Substitutions in a nanobody against a DUF6950 domain-containing protein

The target was a DUF6950 domain-containing protein from Sphingomonadaceae.

Target sequence: MIARRPDWEVRLSAYLAERFDAIVFEWGASDCALYTADAVLAMTDADIAARFRGKYSTAAGSAKALRKYGAGTLKDTFDTLLPPKPVGYARRGDVVMHDGAVGICIGADALFMRLPEAGPGLERIPRPDWSHAWSVG

Starting nanobody sequence, numbered sequentially like the target: QWQLVESGGGLVQAGGSLRLSCTASGFTVSKYVIGWYRQTAGNEREWVAFITFSGSISYADSVKGRFTISRDNAKNTVYLQMNSLKPEDTAVYYCATFVTTRGKSTDYWGQGTPVTVSS

Modelled complex:
């Protein structure tokens, strides 16, 4: 069972602030899943993505890695990594899904990687647009 | 090499004030979250205050209304103004920042500056 550190809010705030305007999408390094897993690492000191690191560097490679090391899809893989919860109960620091990508709830919004063509940084996606949620601690 | 150096600690009577400084080198303090922590003997470090890139500020309940965090970007320094000090504020005070990337988490701490509040 993953537990949040006593100072998880400071650590999550540090992680997100550094990336809000600057993070660049890169398969296998800073894609939506690995960005999200590093946020979980900051809050909990647990790396939910350890088995995927170094295993892919392309979109096609990520799909193969999900089949080989995960549960087939990103959604089904996160179901094995973190406890699912209703979207309405997601709190700051929990993982949420929108349009097949994962991101981090910050309250009324969640922060997601922008698509590669949209440039660097994170974008806000409001709670009505989330399809799934998972508990971090 | 990232370094944080605290200064300004000392001995002060209850009800008094101190201003702590946290000066950064190797990085720009305004691009990171800087937190103040304190540690009493035999206990774990506890969070006191932090300031974000955007200037948002948060305080632990035990210090709200008495402590003020601020930042001077020109000096690459974060301050903790401590007013109305109590004996229970006696601790070693640390500033810190944290970096998490690519499956690694790195904590950067200063050396600490002792604060003693006498009755």
């Amino acid at each position: 069972m993953i537990a949040r550190r006593p100072d998880w809010e400071v650590r999550l705030s540090a992680y997100l602030a550094e990336r809000f305007d600057a993070i660049v999408f890169e398969w296998g390094a800073s894609d939506c899943a690995l960005y999200t897993a590093d946020a979980v690492l900051a809050m909990t000191d647990a790396d939910i993505a350890a088995r995927f690191r170094g295993k892919y560097s392309t979109a096609a490679g990520s799909a193969k890695a999900l089949r080989k090391y995960g549960a087939g899809t990103l959604k089904d893989t996160f179901d094995t990594l973190l406890p699912p919860k209703p979207v309405g109960y997601a709190r700051r620091g929990d993982v949420v899904m929108h349009d097949g990508a994962v991101g981090i709830c910050i309250g009324a919004d969640a922060l997601f990687m922008r698509l590669p063509e949209a440039g660097p940084g994170l974008e806000r996606i409001p709670r009505p647009d989330w399809s799934h949620a998972w508990s971090v601690g | 090499q990232w370094q944080l150096v605290e200064s300004g600690g000392g001995l002060v009577q209850a009800g008094g004030s101190l201003r702590l400084s946290c000066t950064a080198s190797g990085f720009t303090v305004s691009k990171y979250v800087i937190g103040w922590y304190r540690q009493t003997a035999g206990n774990e470090r506890e969070w006191v205050a932090f300031i974000t890139f955007s200037g948002s500020i948060s305080y632990a309940d035990s210090v709200k209304g008495r402590f003020t965090i601020s930042r001077d970007n020109a000096k690459n320094t974060v301050y903790l103004q401590m007013n109305s000090l109590k004996p229970e504020d006696t601790a070693v005070y640390y500033c810190a920042t944290f970096v998490t990337t690519r499956g690694k988490s790195t904590d950067y701490w200063g050396q600490g500056t002792p604060v003693t509040v006498s009755s």

All structures and binding effects described here were predicted from computer models of the interface, and none was measured.

With the starting nanobody as the template, the first candidate changed F to V at position 98 in CDR3, where the phenylalanine had rested against the target's V10 and R11. It ranked far worse. No reliable bound structure emerged, but valine was probably too short to cover the stretch of helix that the ring had reached.

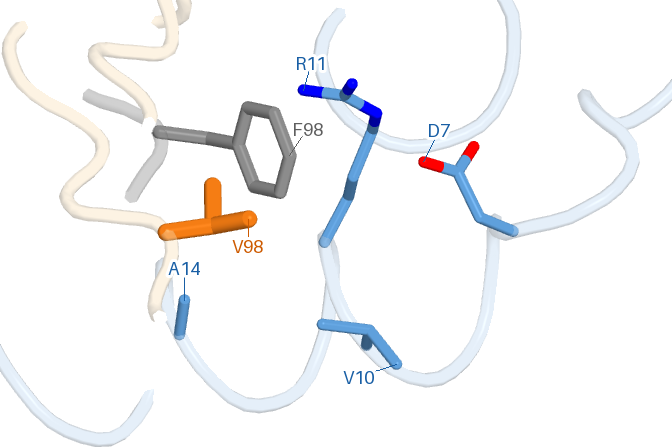
F to V at position 98, with the old side chain in gray, the new one in orange, and target residues D7, V10, R11 and A14 in blue. Dashes in these pictures mark polar contacts in a single prediction; the discussion ignores those that don't recur across predictions.

The next substitution was G to Y at position 103, a CDR3 glycine whose backbone formed a hydrogen bond with the target's D38. This candidate came out far behind in the prediction. Its placement was uncertain, and a plausible explanation is that a backbone lying so close to the target left little room for a ring.

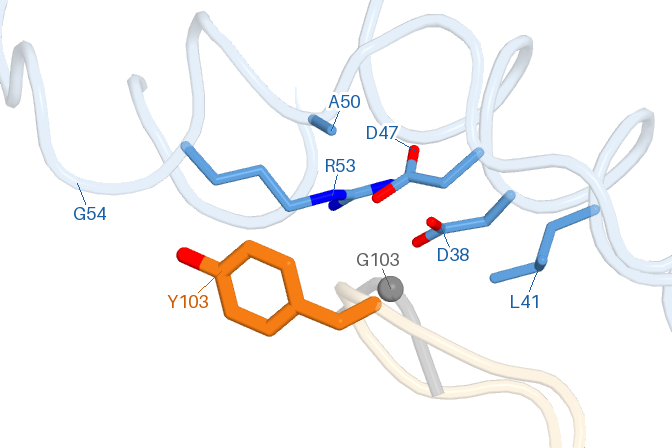
G to Y at position 103, near target residues D38, L41, D47 and R53.

Another candidate changed S to Y at position 105 in CDR3, where serine had only grazed the target's R11 and L41. The substitution was predicted to diminish binding greatly, and the template stayed as it was. The modelled complex was too uncertain to interpret, though tyrosine may have been too bulky for the space.

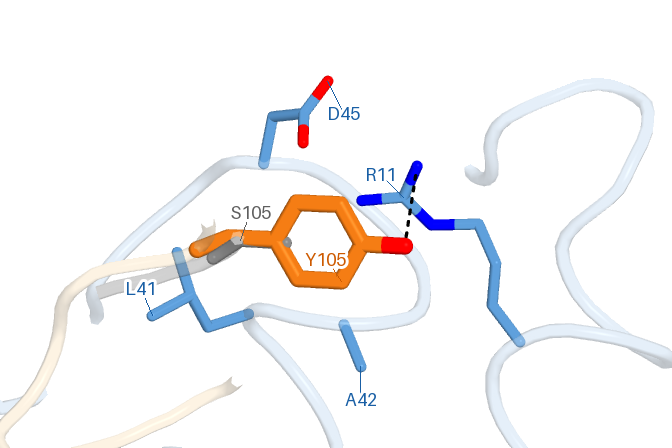
S to Y at position 105, with target residues R11, L41, A42 and D45.

T to G at position 101 removed a CDR3 side chain from a residue in faint contact with the target's R19 and D38. The candidate ranked better and became the template. G101 brushed the same two residues, while the neighbouring T100 stopped resting against the target's D38. These contacts did not explain the gain, but glycine may have let the loop bend with less strain.

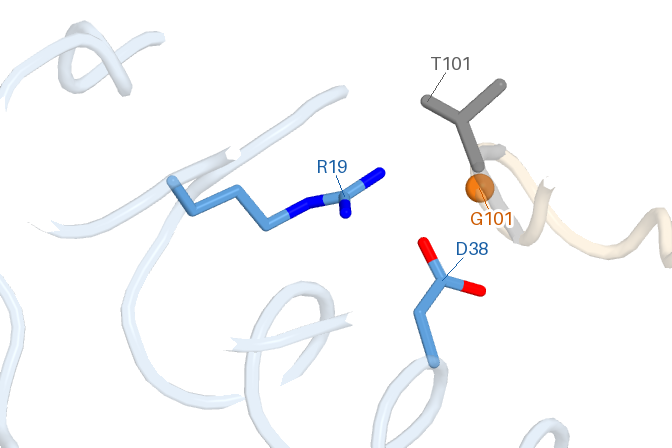
T to G at position 101, beside target residues R19 and D38.

On the template carrying G101, F to R at position 98 replaced a ring that now lay mainly against the target's R11. It came out far behind in the prediction. No dependable binding arrangement was found. Arginine would have brought a positive charge close to that of R11 while removing the aromatic surface, and either could have been costly.

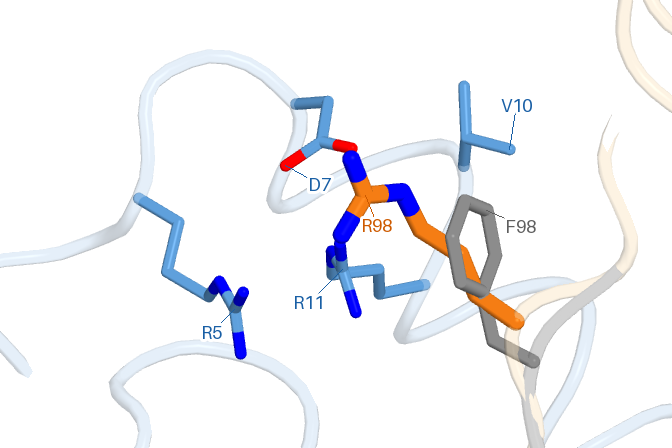
F to R at position 98, laid onto the template's pose, with target residues R5, D7, V10 and R11.

G to D at position 103 added an acidic side chain where the nanobody's backbone was hydrogen bonded to the target's D38. The candidate ranked far worse. It could not be placed with confidence. Repulsion from D38 may have contributed, although the similar result with uncharged tyrosine suggested a more general problem with adding a side chain here.

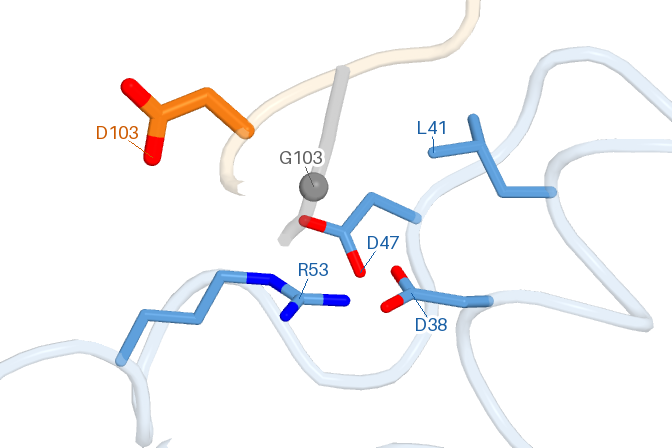
G to D at position 103, laid onto the template's pose, with target residues D38, L41, D47 and R53.

The next candidate changed R to S at position 102 in CDR3. The arginine had formed a salt bridge with the target's E26 and a backbone hydrogen bond to its D38. Predicted binding was about the same, so the template was kept. S102 preserved the backbone bond without the salt bridge, which suggested that the charge pair added little, as is common for salt bridges exposed to water.

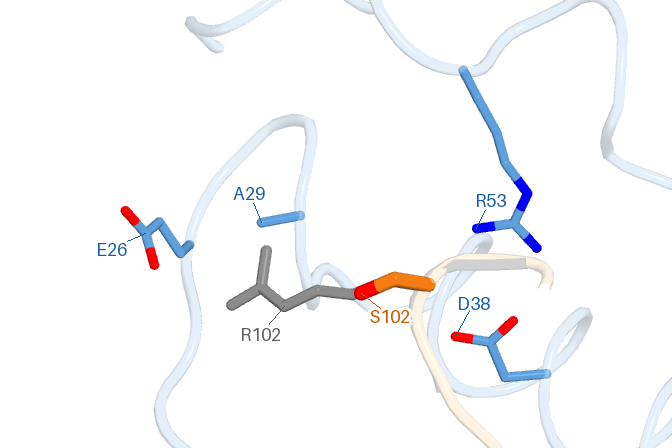
R to S at position 102, with target residues E26, A29, D38 and R53.

R to V at position 102 replaced the same arginine, with its links to the target's E26 and D38. This candidate ranked far worse. It gave no trustworthy view of the contacts, but losing the salt bridge was an unlikely cause, since serine had lost it too. Valine branches right beside the backbone and may have disfavored the loop shape needed to reach D38.

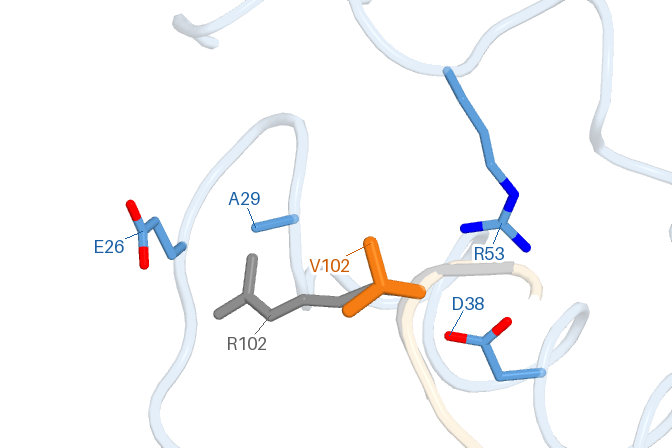
R to V at position 102, near target residues E26, A29, D38 and R53.

G to F at position 103 again altered the glycine whose backbone bonded to the target's D38. The prediction put it far behind the template, with no well-defined complex. Tyrosine, aspartate and phenylalanine had now fared alike despite their different chemistry, implying that this position needed either glycine's small size or its unusual backbone freedom.

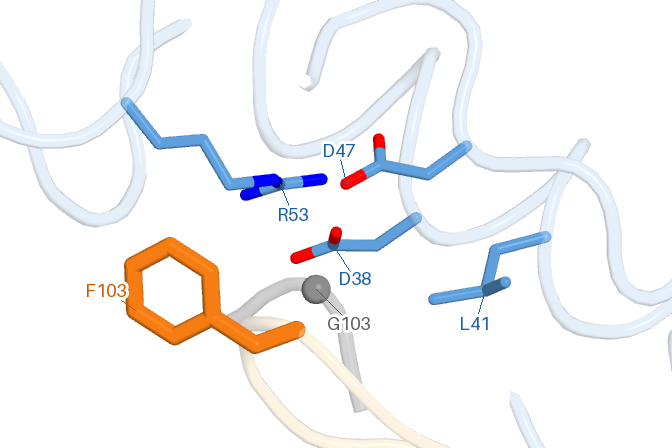
G to F at position 103, among target residues D38, L41, D47 and R53.

One candidate combined F to E at position 98 with T to V at position 100. F98 had leaned on the target's R11, while T100 had nestled against its Y15, L41 and A42 and made a backbone hydrogen bond to its R19. Together the substitutions were predicted to diminish binding sharply. The bound geometry was unresolved, and neither could be blamed alone. Glutamate might in principle have paired with R11, and valine resembles threonine in shape, but the pair gave up both an aromatic ring and a hydroxyl group.

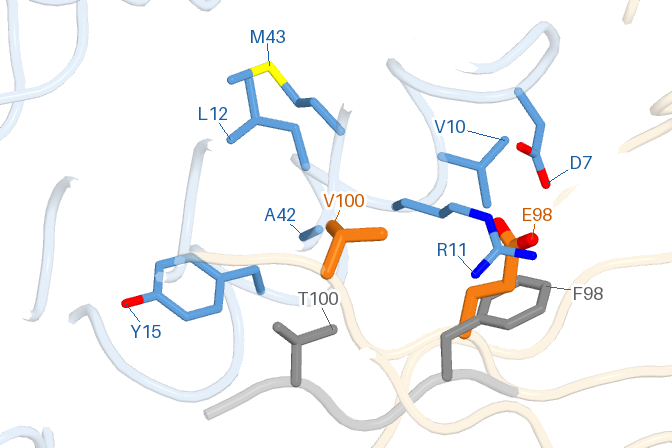
F to E at position 98 and T to V at position 100, laid onto the template's pose, with target residues including V10, R11, Y15 and A42.

F to W at position 98 enlarged the ring that lay against the target's R11. The candidate ranked worse, though by less than the other substitutions tried there. W98 still rested on R11. An aromatic face therefore seemed to suit the arginine, with phenylalanine probably fitting the available space better than tryptophan.

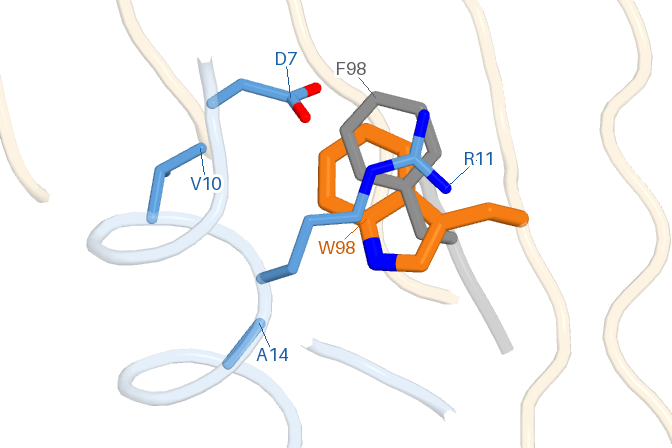
F to W at position 98, with target residues D7, V10, R11 and A14.

Next came V to P at position 33 in CDR1, together with F to L at position 98. V33 had contacted the target's A14, and F98 its R11. The pair came out far behind in the prediction. No convincing complex was obtained, and the two effects could not be separated. Proline may have distorted the backbone at the end of CDR1, while leucine was hydrophobic but lacked a flat ring.

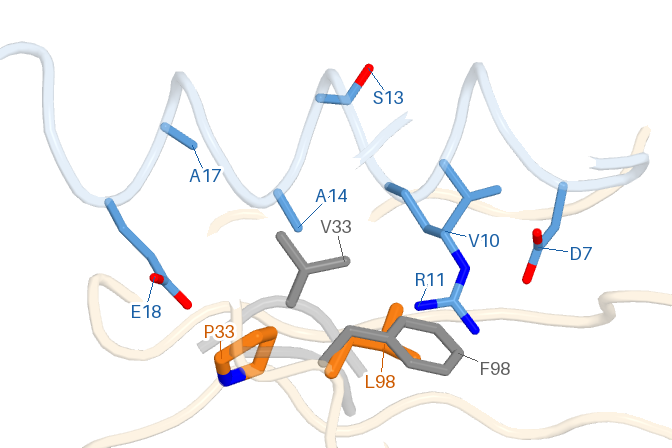
V to P at position 33 and F to L at position 98, with target residues including V10, R11, S13 and A14.

S to T at position 105 added a methyl group to a residue that lightly touched the target's R5, R11, L41 and D45. It was predicted to boost binding, and T105 joined G101 in the template. T105 itself only skimmed the target's R11, L41 and A42. Elsewhere, the nanobody's F98 and T100 regained contact with the target's V10 and D38 respectively, while its D107 lost a salt bridge to the target's R5. Threonine may have helped CDR3 settle against the surface while staying small enough to fit where tyrosine apparently could not.

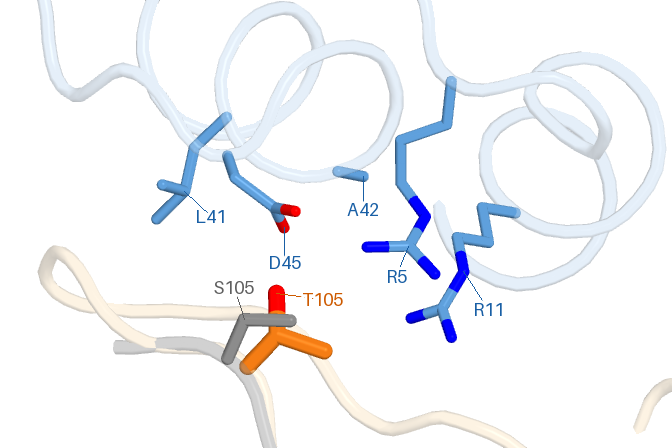
S to T at position 105, with target residues R5, R11, L41, A42 and D45.

The following candidate paired F to L at position 53 in CDR2 with D to F at position 107 in CDR3. F53 had sat against the target's A17, and D107 had formed a salt bridge with its R11. The candidate ranked worse and was set aside. L53 touched the target's A17 and E18, and F107 lay against R11 with no charge to offer. The nanobody's Y32, Y37 and F50 also lost their packing against the target's E18, D7 and S13 respectively. The missing salt bridge was a plausible cause, though this candidate did not isolate it.

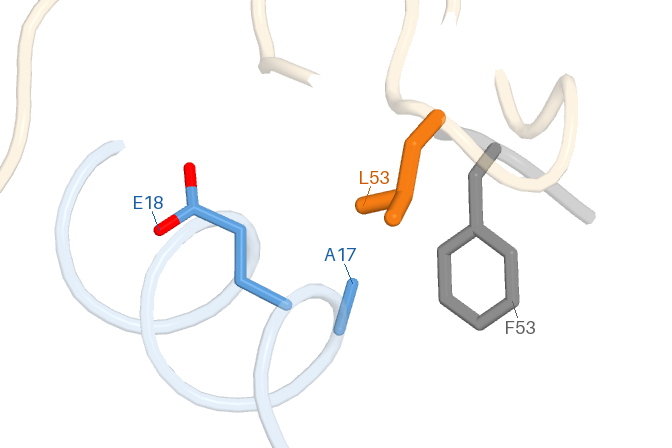
F to L at position 53, beside target residues A17 and E18.

Two CDR2 substitutions were then made together, F to S at position 50 and F to P at position 53. F50 had covered the target's V10 and S13, and F53 its A17. This candidate came out far ahead in the prediction, and both substitutions entered the template. P53 kept the contact with A17, S50 scarcely reached V10, and the nanobody's F98 no longer rested on V10. The contacts thus did not account for the gain. Removing two large rings may have eased crowding, or proline may have steadied the CDR2 turn, but neither substitution could be credited alone.

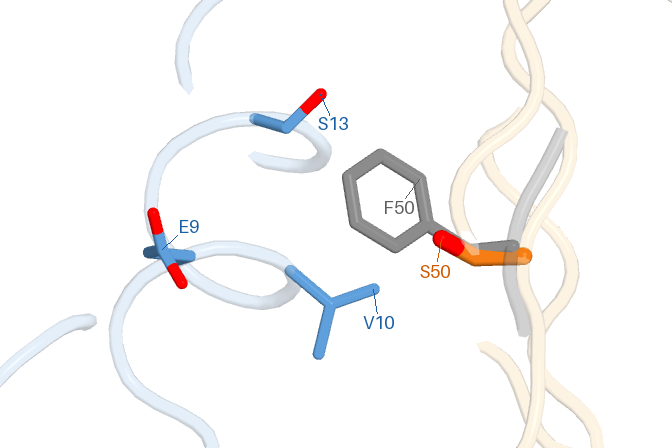
F to S at position 50, with target residues E9, V10 and S13.

On that template, D to A at position 107 removed the carboxylate that had paired with the target's R11. The candidate ranked far worse. A107 made no consistent contact with the target. This single substitution suggested that the salt bridge mattered, in line with the earlier candidate that had put phenylalanine at this position.

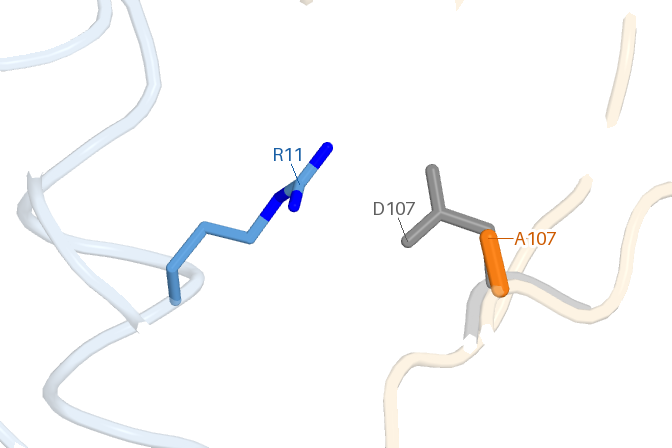
D to A at position 107, with target residue R11.

The best design of the series carried F to S at position 50, F to P at position 53, T to G at position 101 and S to T at position 105. It ranked far better than the starting nanobody, and its interface was predicted with confidence.

Its sequence: QWQLVESGGGLVQAGGSLRLSCTASGFTVSKYVIGWYRQTAGNEREWVASITPSGSISYADSVKGRFTISRDNAKNTVYLQMNSLKPEDTAVYYCATFVTGRGKTTDYWGQGTPVTVSS

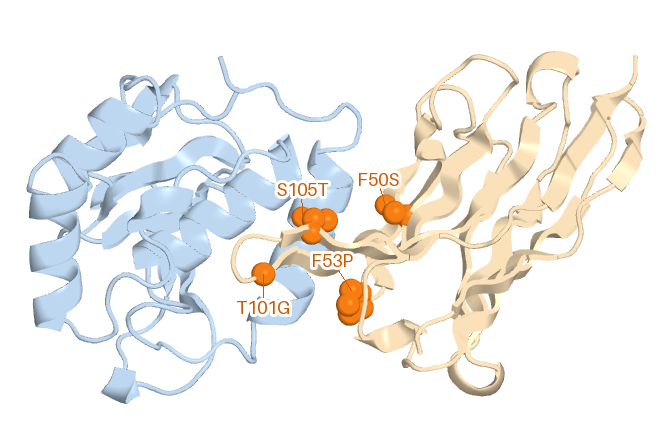
The whole final complex, with the target in pale blue, the nanobody in pale orange, and the side chains that differ from the start as orange spheres.

Against this largely helical site, the predictions favored a binder that met the target's R11 with both a phenylalanine at position 98 and an aspartate at position 107. They also favored a CDR3 backbone lying close to the target, with R102 and G103 hydrogen bonded to the target's D38. Nearby, the binder's T100 fitted among the target's Y15, D38, L41 and A42 and bonded to R19 through its backbone. The remaining contacts came from the binder's Y32, V33 and P53, against the target's E18, A14 and A17 respectively, and from framework residues Y37, hydrogen bonded to the target's D7, and W47, against its V10.

Around these contacts, the predictions preferred compact residues: glycine at position 101, threonine at 105, and serine at 50 together with proline at 53. Position 102 accepted arginine or serine, and its salt bridge to the target's E26 appeared dispensable. The changes to avoid, as modelled, were removing or enlarging the ring at 98, adding a side chain at 103, placing valine at 102 or tyrosine at 105, and giving up the negative charge at 107.